Researcher: A phenylalanine near the target's C-terminus sits on a helix, surrounded by binder side chains. The target is an SCP2 domain-containing protein from Moraxella, and the design is a helical minibinder of 79 residues.

Target sequence: MFTLPIIHVKTDPLDALLAIMGLRLQNLAKSRNNEAFNQLIKDKSLCIQFTAPNVERYFRFEQGYFGQALGKADHPDLTIDFKDSLTGAKLFTKGDVAALMTAIQDGDVKITGDYKLVLWLAGIGKQAASIPKEYQGYIDAIKPYAKRTKGFFDGIKQKIAK

Starting binder: MESILEKAVELLEEQGEDEVIYALYDGVKDNDDLFDFVYELLDIVDKNDDGDDYAYDMAFFILAYFYYAALRIPRRRRQ

Here is the predicted structure of the unmutated complex.
């Protein structure tokens, strides 16, 4: 069962990011329109647990199907534990394996299980972030708002920065 | 299945630009870490860096979610 509180402006950024990624992965798995993604999941039966102080969510891949749930999985194949939600959210936004390795070395991320799956998960993440051409119109519609919002936030930072 | 991008656009087009901006700011202004995270996302989109398609695309998905959440919370209020 999937449950995401969308009413909290103080919603945990890592949990929100994982939920969004999960919705994207479900769409990719159902549509079958991304060959790279299809190849990554075609013979996978595995579970990835994500944890942080306010996050407990897992992804499950079952022979071409995808699901996600809140809570603790019984026997995850990989557990990724983030020191805090902002660290996790920033790592997912960058999608940089080198940044992830540094975070593991620094103790900001702990990996339990088959860490070779981390590289596989990075490939999954790359496909999840890829925006299909049919959504380009929506991206174009959002961009002006983001640009205006950035300008407003710049002004706020200038007033309180120093 | 509706995408978060489509839902965000629907809500954005119902509001004035200033209301959209203020709704997102009000949602993050009391949490410095969250404000900085959203600012970083906005910065990624503003730079429009072709050399990092993953970060650019991910920033749009996350921003769409934050716009959607902010415009529904508090519930839609008209001036």
């Amino acid at each position: 069962m999937f449950t995401l509180p969308i009413i909290h402006v103080k919603t945990d950024p890592l949990d929100a990011l994982l939920a969004i990624m999960g919705l994207r992965l479900q769409n990719l798995a159902k549509s079958r329109n991304n060959e790279a993604f299809n190849q990554l999941i075609k013979d996978k039966s595995l579970c990835i647990q994500f944890t942080a102080p306010n996050v407990e969510r897992y992804f499950r891949f079952e022979q071409g199907y995808f699901g996600q749930a809140l809570g603790k999985a019984d026997h995850p194949d990989l557990t990724i534990d983030f020191k805090d939600s902002l660290t996790g959210a920033k790592l997912f936004t960058k999608g940089d394996v080198a940044a992830l390795m540094t975070a593991i070395q620094d103790g900001d991320v702990k990996i339990t299980g088959d860490y070779k799956l981390v590289l596989w998960l990075a490939g999954i993440g790359k496909q999840a972030a890829s925006i299909p051409k049919e959504y380009q119109g929506y991206i174009d519609a959002i961009k002006p708002y983001a640009k205006r919002t950035k300008g407003f936030f710049d002004g706020i930072k200038q007033k309180i920065a120093k | 299945m509706e995408s978060i991008l489509e839902k965000a656009v629907e809500l954005l087009e119902e509001q004035g630009e200033d209301e959209v901006i203020y709704a997102l700011y009000d949602g993050v202004k009391d949490n410095d870490d969250l404000f900085d995270f959203v600012y970083e996302l906005l910065d990624i989109v503003d730079k429009n860096d072709d050399g990092d398609d993953y970060a650019y695309d991910m920033a749009f998905f996350i921003l769409a979610y934050f716009y959607y959440a902010a415009l529904r919370i508090p519930r839609r209020r008209r001036q």

Modeller: Every structure and binding effect here is computed and awaits experimental testing. Each round compares swaps in the binder with the running best.

Researcher: Does I21A push the binder's affinity up or down?

Modeller: Sharply down, by prediction. I21, in the binder's second helix, rests against the target's R148, T149 and F152. With alanine, no reliable binding pose emerges, perhaps because a methyl group cannot fill that space.

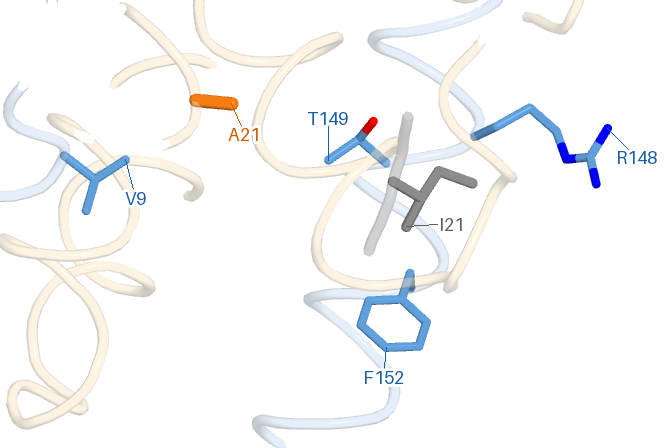
I21A overlaid on the earlier pose, with the old side chain gray, the new one orange, and target residues R148, T149 and F152 blue. These views use one predicted model apiece and draw its polar contacts as dashes; only those that persist from model to model count as bonds in the text.

Researcher: How does Y25L change affinity?

Modeller: It is predicted to lower it greatly. The binder's Y25, a turn further along, lies against the target's F152, F153 and I156. The variant cannot be placed confidently. Leucine is still hydrophobic, which suggests this patch needs a ring's breadth.

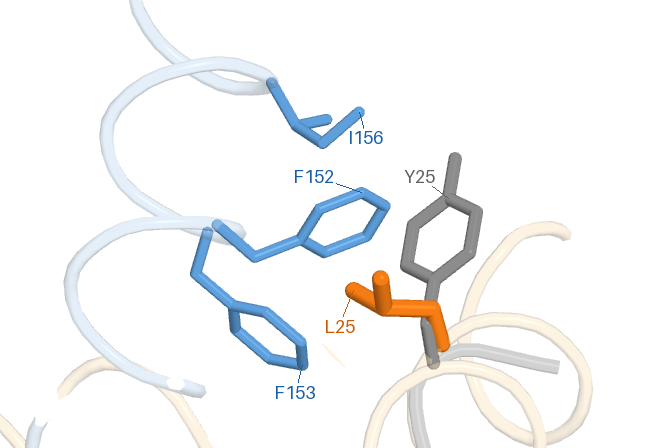
Y25L overlaid on the earlier pose, beside target residues F152, F153 and I156.

Researcher: Can you tell me whether L5H+Y25I improves or worsens binding?

Modeller: It worsens predicted binding severely, leaving the pose uncertain. L5, in the binder's first helix, originally touches the target's I131 and Y135. Losing the binder's Y25 ring again could be enough, but the more polar histidine may contribute.

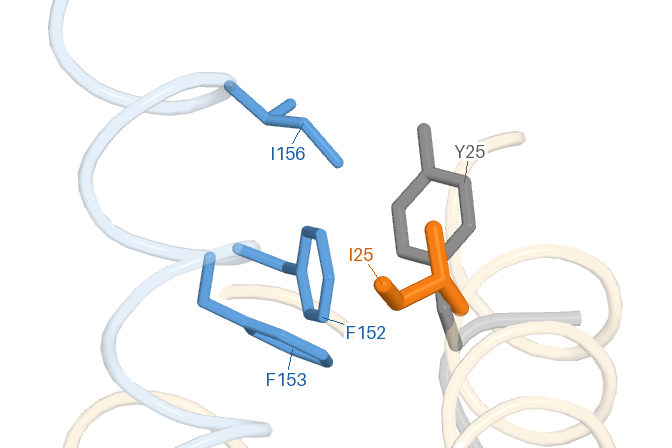
Y25I with target residues F152, F153 and I156.

Researcher: Which way does D57N+F61Q push affinity?

Modeller: Up, in the prediction, making this the running best. Both sit in the binder's fourth helix. D57 touches the target's A129 and I131, and N57 retains I131. F61 lies against the target's I20 and R24, whereas Q61 meets I131 and hydrogen-bonds to the A129 backbone. An amide plausibly suits that backbone, though neither swap can be credited separately.

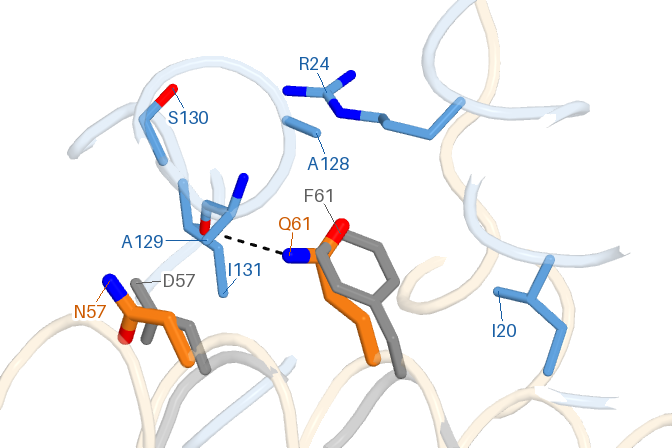
D57N+F61Q with target residues I20, R24, A129 and I131.

Researcher: What does L34E do to affinity?

Modeller: Modelled affinity falls steeply. L34, in the binder's third helix, sits on the target's P13. Glutamate only grazes the target's L86, the pose shifts, and contacts near the binder's N-terminus disappear. A charge probably suits this nonpolar spot poorly.

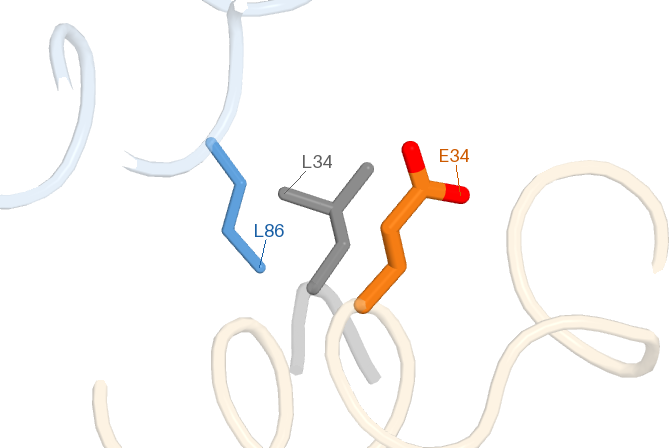
L34E near target residue L86, with the old binder overlaid on the new pose.

Researcher: Does L5N+E40P improve or worsen binding?

Modeller: It is expected to worsen it greatly. The binder's N5 keeps the target's Y138 but loses I131. E40 forms salt bridges with the target's K90 and K94, while proline makes no lasting contact and may distort the binder's third helix. Either swap could be responsible.

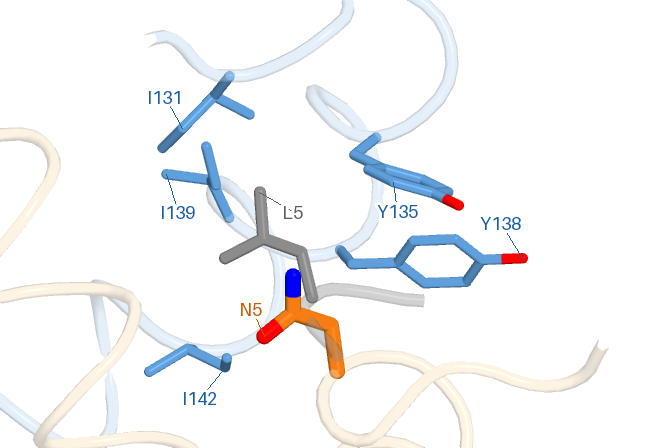
L5N with target residues I131, Y135 and Y138.

Researcher: I'd welcome your opinion on whether D46R+Y54M moves affinity up or down.

Modeller: Down, as computed. The binder's D46 forms a salt bridge with the target's K147, whereas arginine brings positive charge near the target's K150. Replacing the binder's Y54 removes a hydrogen bond to the target's F92 backbone and packing against T93, K94 and K126. Repulsion and lost ring contacts may both matter.

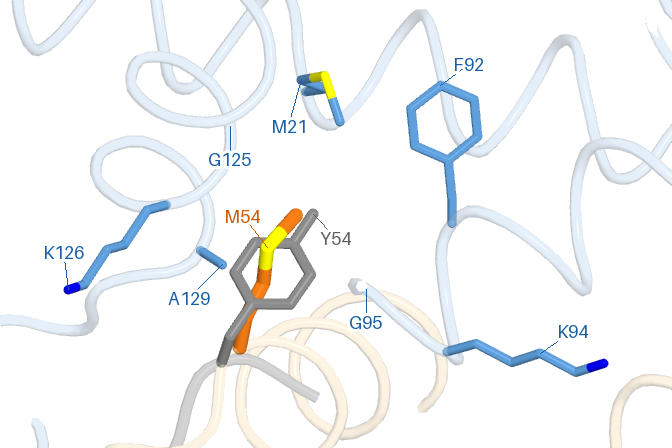
Y54M with target residues F92, K94, G95, G125, K126 and A129.

Researcher: How does M58I change affinity?

Modeller: It is predicted to lower it. M58, in the binder's fourth helix, touches the target's A129. Isoleucine keeps that and adds the target's M21, so the contacts don't explain the decline.

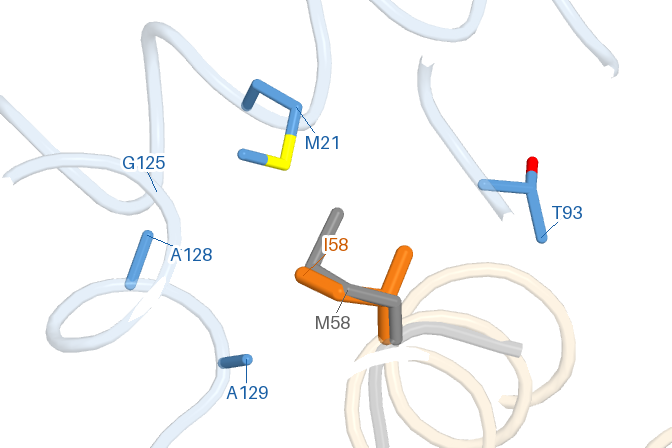
M58I with target residues M21, T93 and A129.

Researcher: Is binding better or worse with E40W?

Modeller: Better, by prediction, and the swap joins the running best. The binder gives up salt bridges to the target's K90 and K94, and tryptophan lies against K90, T93 and K94. Lysines have long hydrocarbon stems, and covering them may be worth more here than pairing their charges.

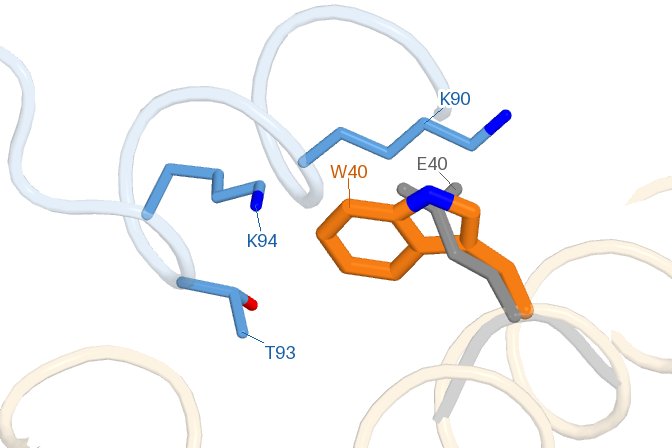
E40W with target residues K90, T93 and K94.

Researcher: Does L12M+M58I send affinity up or down?

Modeller: Far down, in the prediction, with no dependable pose. The binder's L12 nestles against the target's I142 and Y145, and M58 against the target's A129. M58I was already unfavorable alone, but the share due to L12M is unknown.

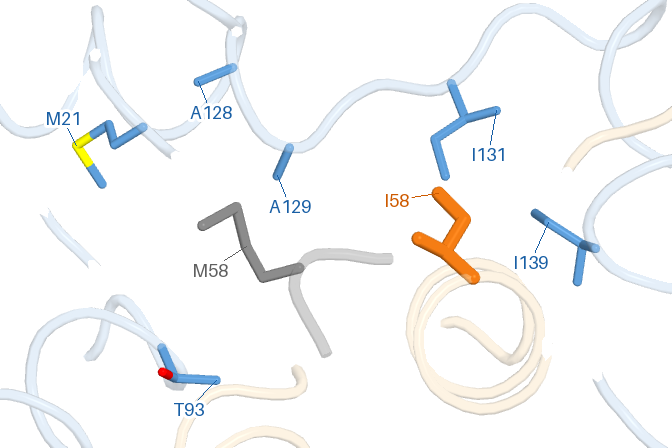
M58I overlaid on the earlier pose, near target residues M21, T93 and A129.

Researcher: What is the effect of F60W on affinity?

Modeller: Predicted affinity is about unchanged, so the running best keeps F60. This fourth-helix ring contacts the target's I139, I142 and K143. Tryptophan adds the target's A146, but the binder's Y56 loses its hydrogen bond to the target's K143. Gains and losses may cancel.

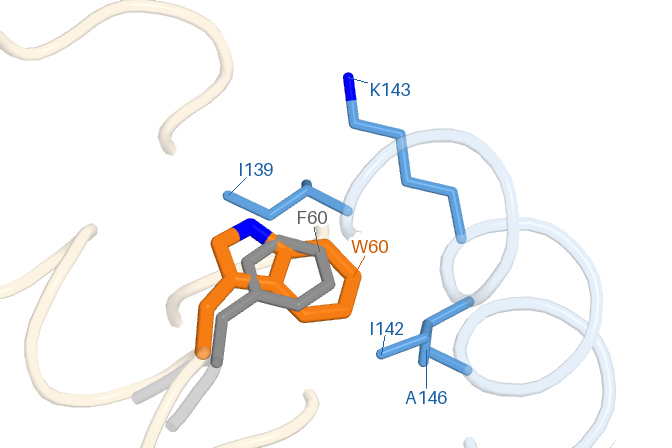
F60W with target residues I139, I142, K143 and A146.

Researcher: Can you tell me whether E17M+F66Y improves or worsens binding?

Modeller: It worsens modelled binding greatly, and no convincing pose remains. The binder's E17 touches the target's Y145 and forms a salt bridge with R148, while the binder's F66 merely brushes the target's A16. Losing the charge pair is a plausible cause, though the swaps aren't separated.

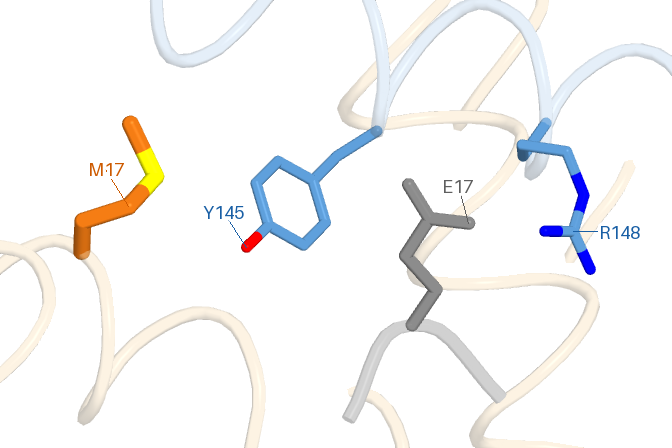
E17M overlaid on the earlier pose, beside target residues Y145 and R148.

Researcher: Would L12M+Y39S push affinity up or down?

Modeller: Steeply down, as computed, with the binder's placement unresolved. Its Y39 spans the target's K150, F153, D154 and K157, hydrogen-bonding to D154. Serine is probably too short for that, although changing the binder's L12 may also disturb packing against the target's I142 and Y145.

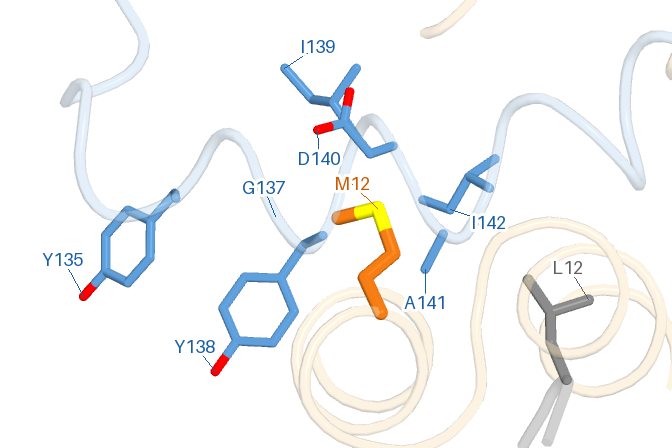
L12M overlaid on the earlier pose, near target residues Y138, A141 and I142.

Researcher: How does L34E change affinity now that the binder carries W40?

Modeller: It again lowers predicted affinity greatly. Glutamate hydrogen-bonds to the target's T11, but that apparently cannot replace leucine's nonpolar contact with the target's P13.

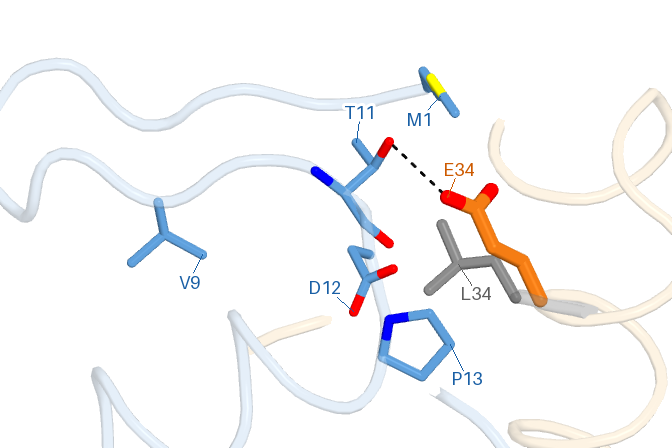
L34E with target residues T11, D12 and P13.

Researcher: Does L34F improve or worsen binding?

Modeller: Neither; it looks neutral in the prediction, so L34 stays. Phenylalanine keeps the target's P13 and also reaches T11, D12 and A16, while the binder's L12 and Y67 lose the target's I142. Alongside the glutamate results, this suggests hydrophobic character matters more here than extra size.

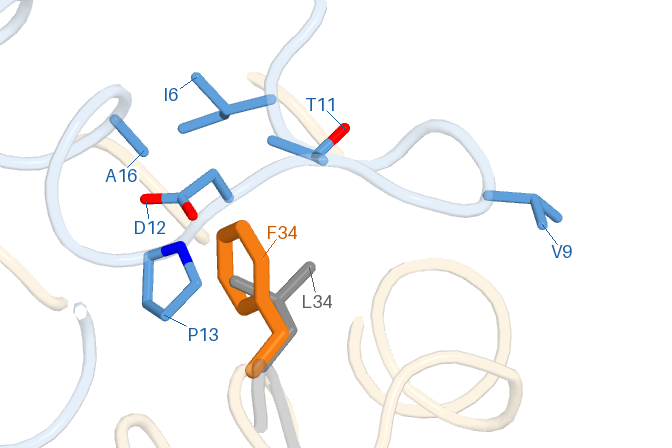
L34F with target residues T11, D12, P13 and A16.

Researcher: Which design is best overall?

Modeller: The one carrying D57N+F61Q+E40W. It is predicted to bind far better than the start, with a confidently modelled interface.

Final binder: MESILEKAVELLEEQGEDEVIYALYDGVKDNDDLFDFVYWLLDIVDKNDDGDDYAYNMAFQILAYFYYAALRIPRRRRQ

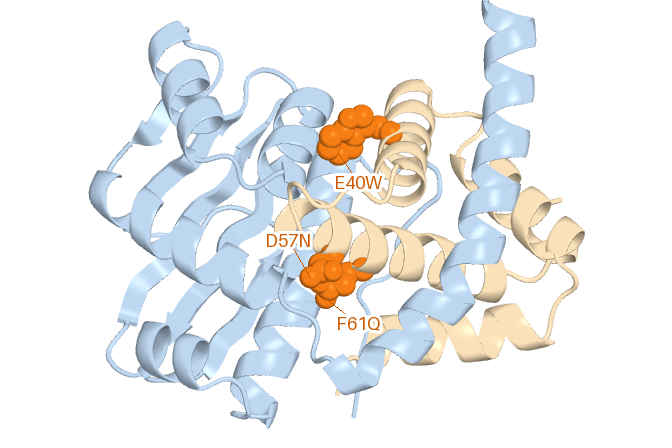
The final complex, with the target pale blue, the binder pale orange, and the side chains changed by E40W, D57N and F61Q as orange spheres.

Researcher: What does this target want from a binder?

Modeller: The predictions favor substantial hydrophobic side chains against the target's T149, F152, F153 and I156, particularly isoleucine at binder position 21 and tyrosine at 25. They also favor leucine or phenylalanine at binder position 34 against the target's P13, tryptophan at 40 across the target's K90 and K94, and methionine over isoleucine at 58. Amides at binder positions 57 and 61 are favored as a pair, and in the final model they hydrogen-bond to the target's backbone at A129 and A128. Binder position 60 accepts phenylalanine or tryptophan.

With less certainty, because those swaps came in pairs, the predictions favor keeping the binder's L5, L12, Y39 and Y54 for packing, and its acidic E17 and D46 near the target's R148 and K150. They disfavor trimming the hydrophobic anchors or putting glutamate at binder position 34, and possibly proline within the third helix or arginine beside the target's lysines. Additional contacts alone do not ensure better predicted binding.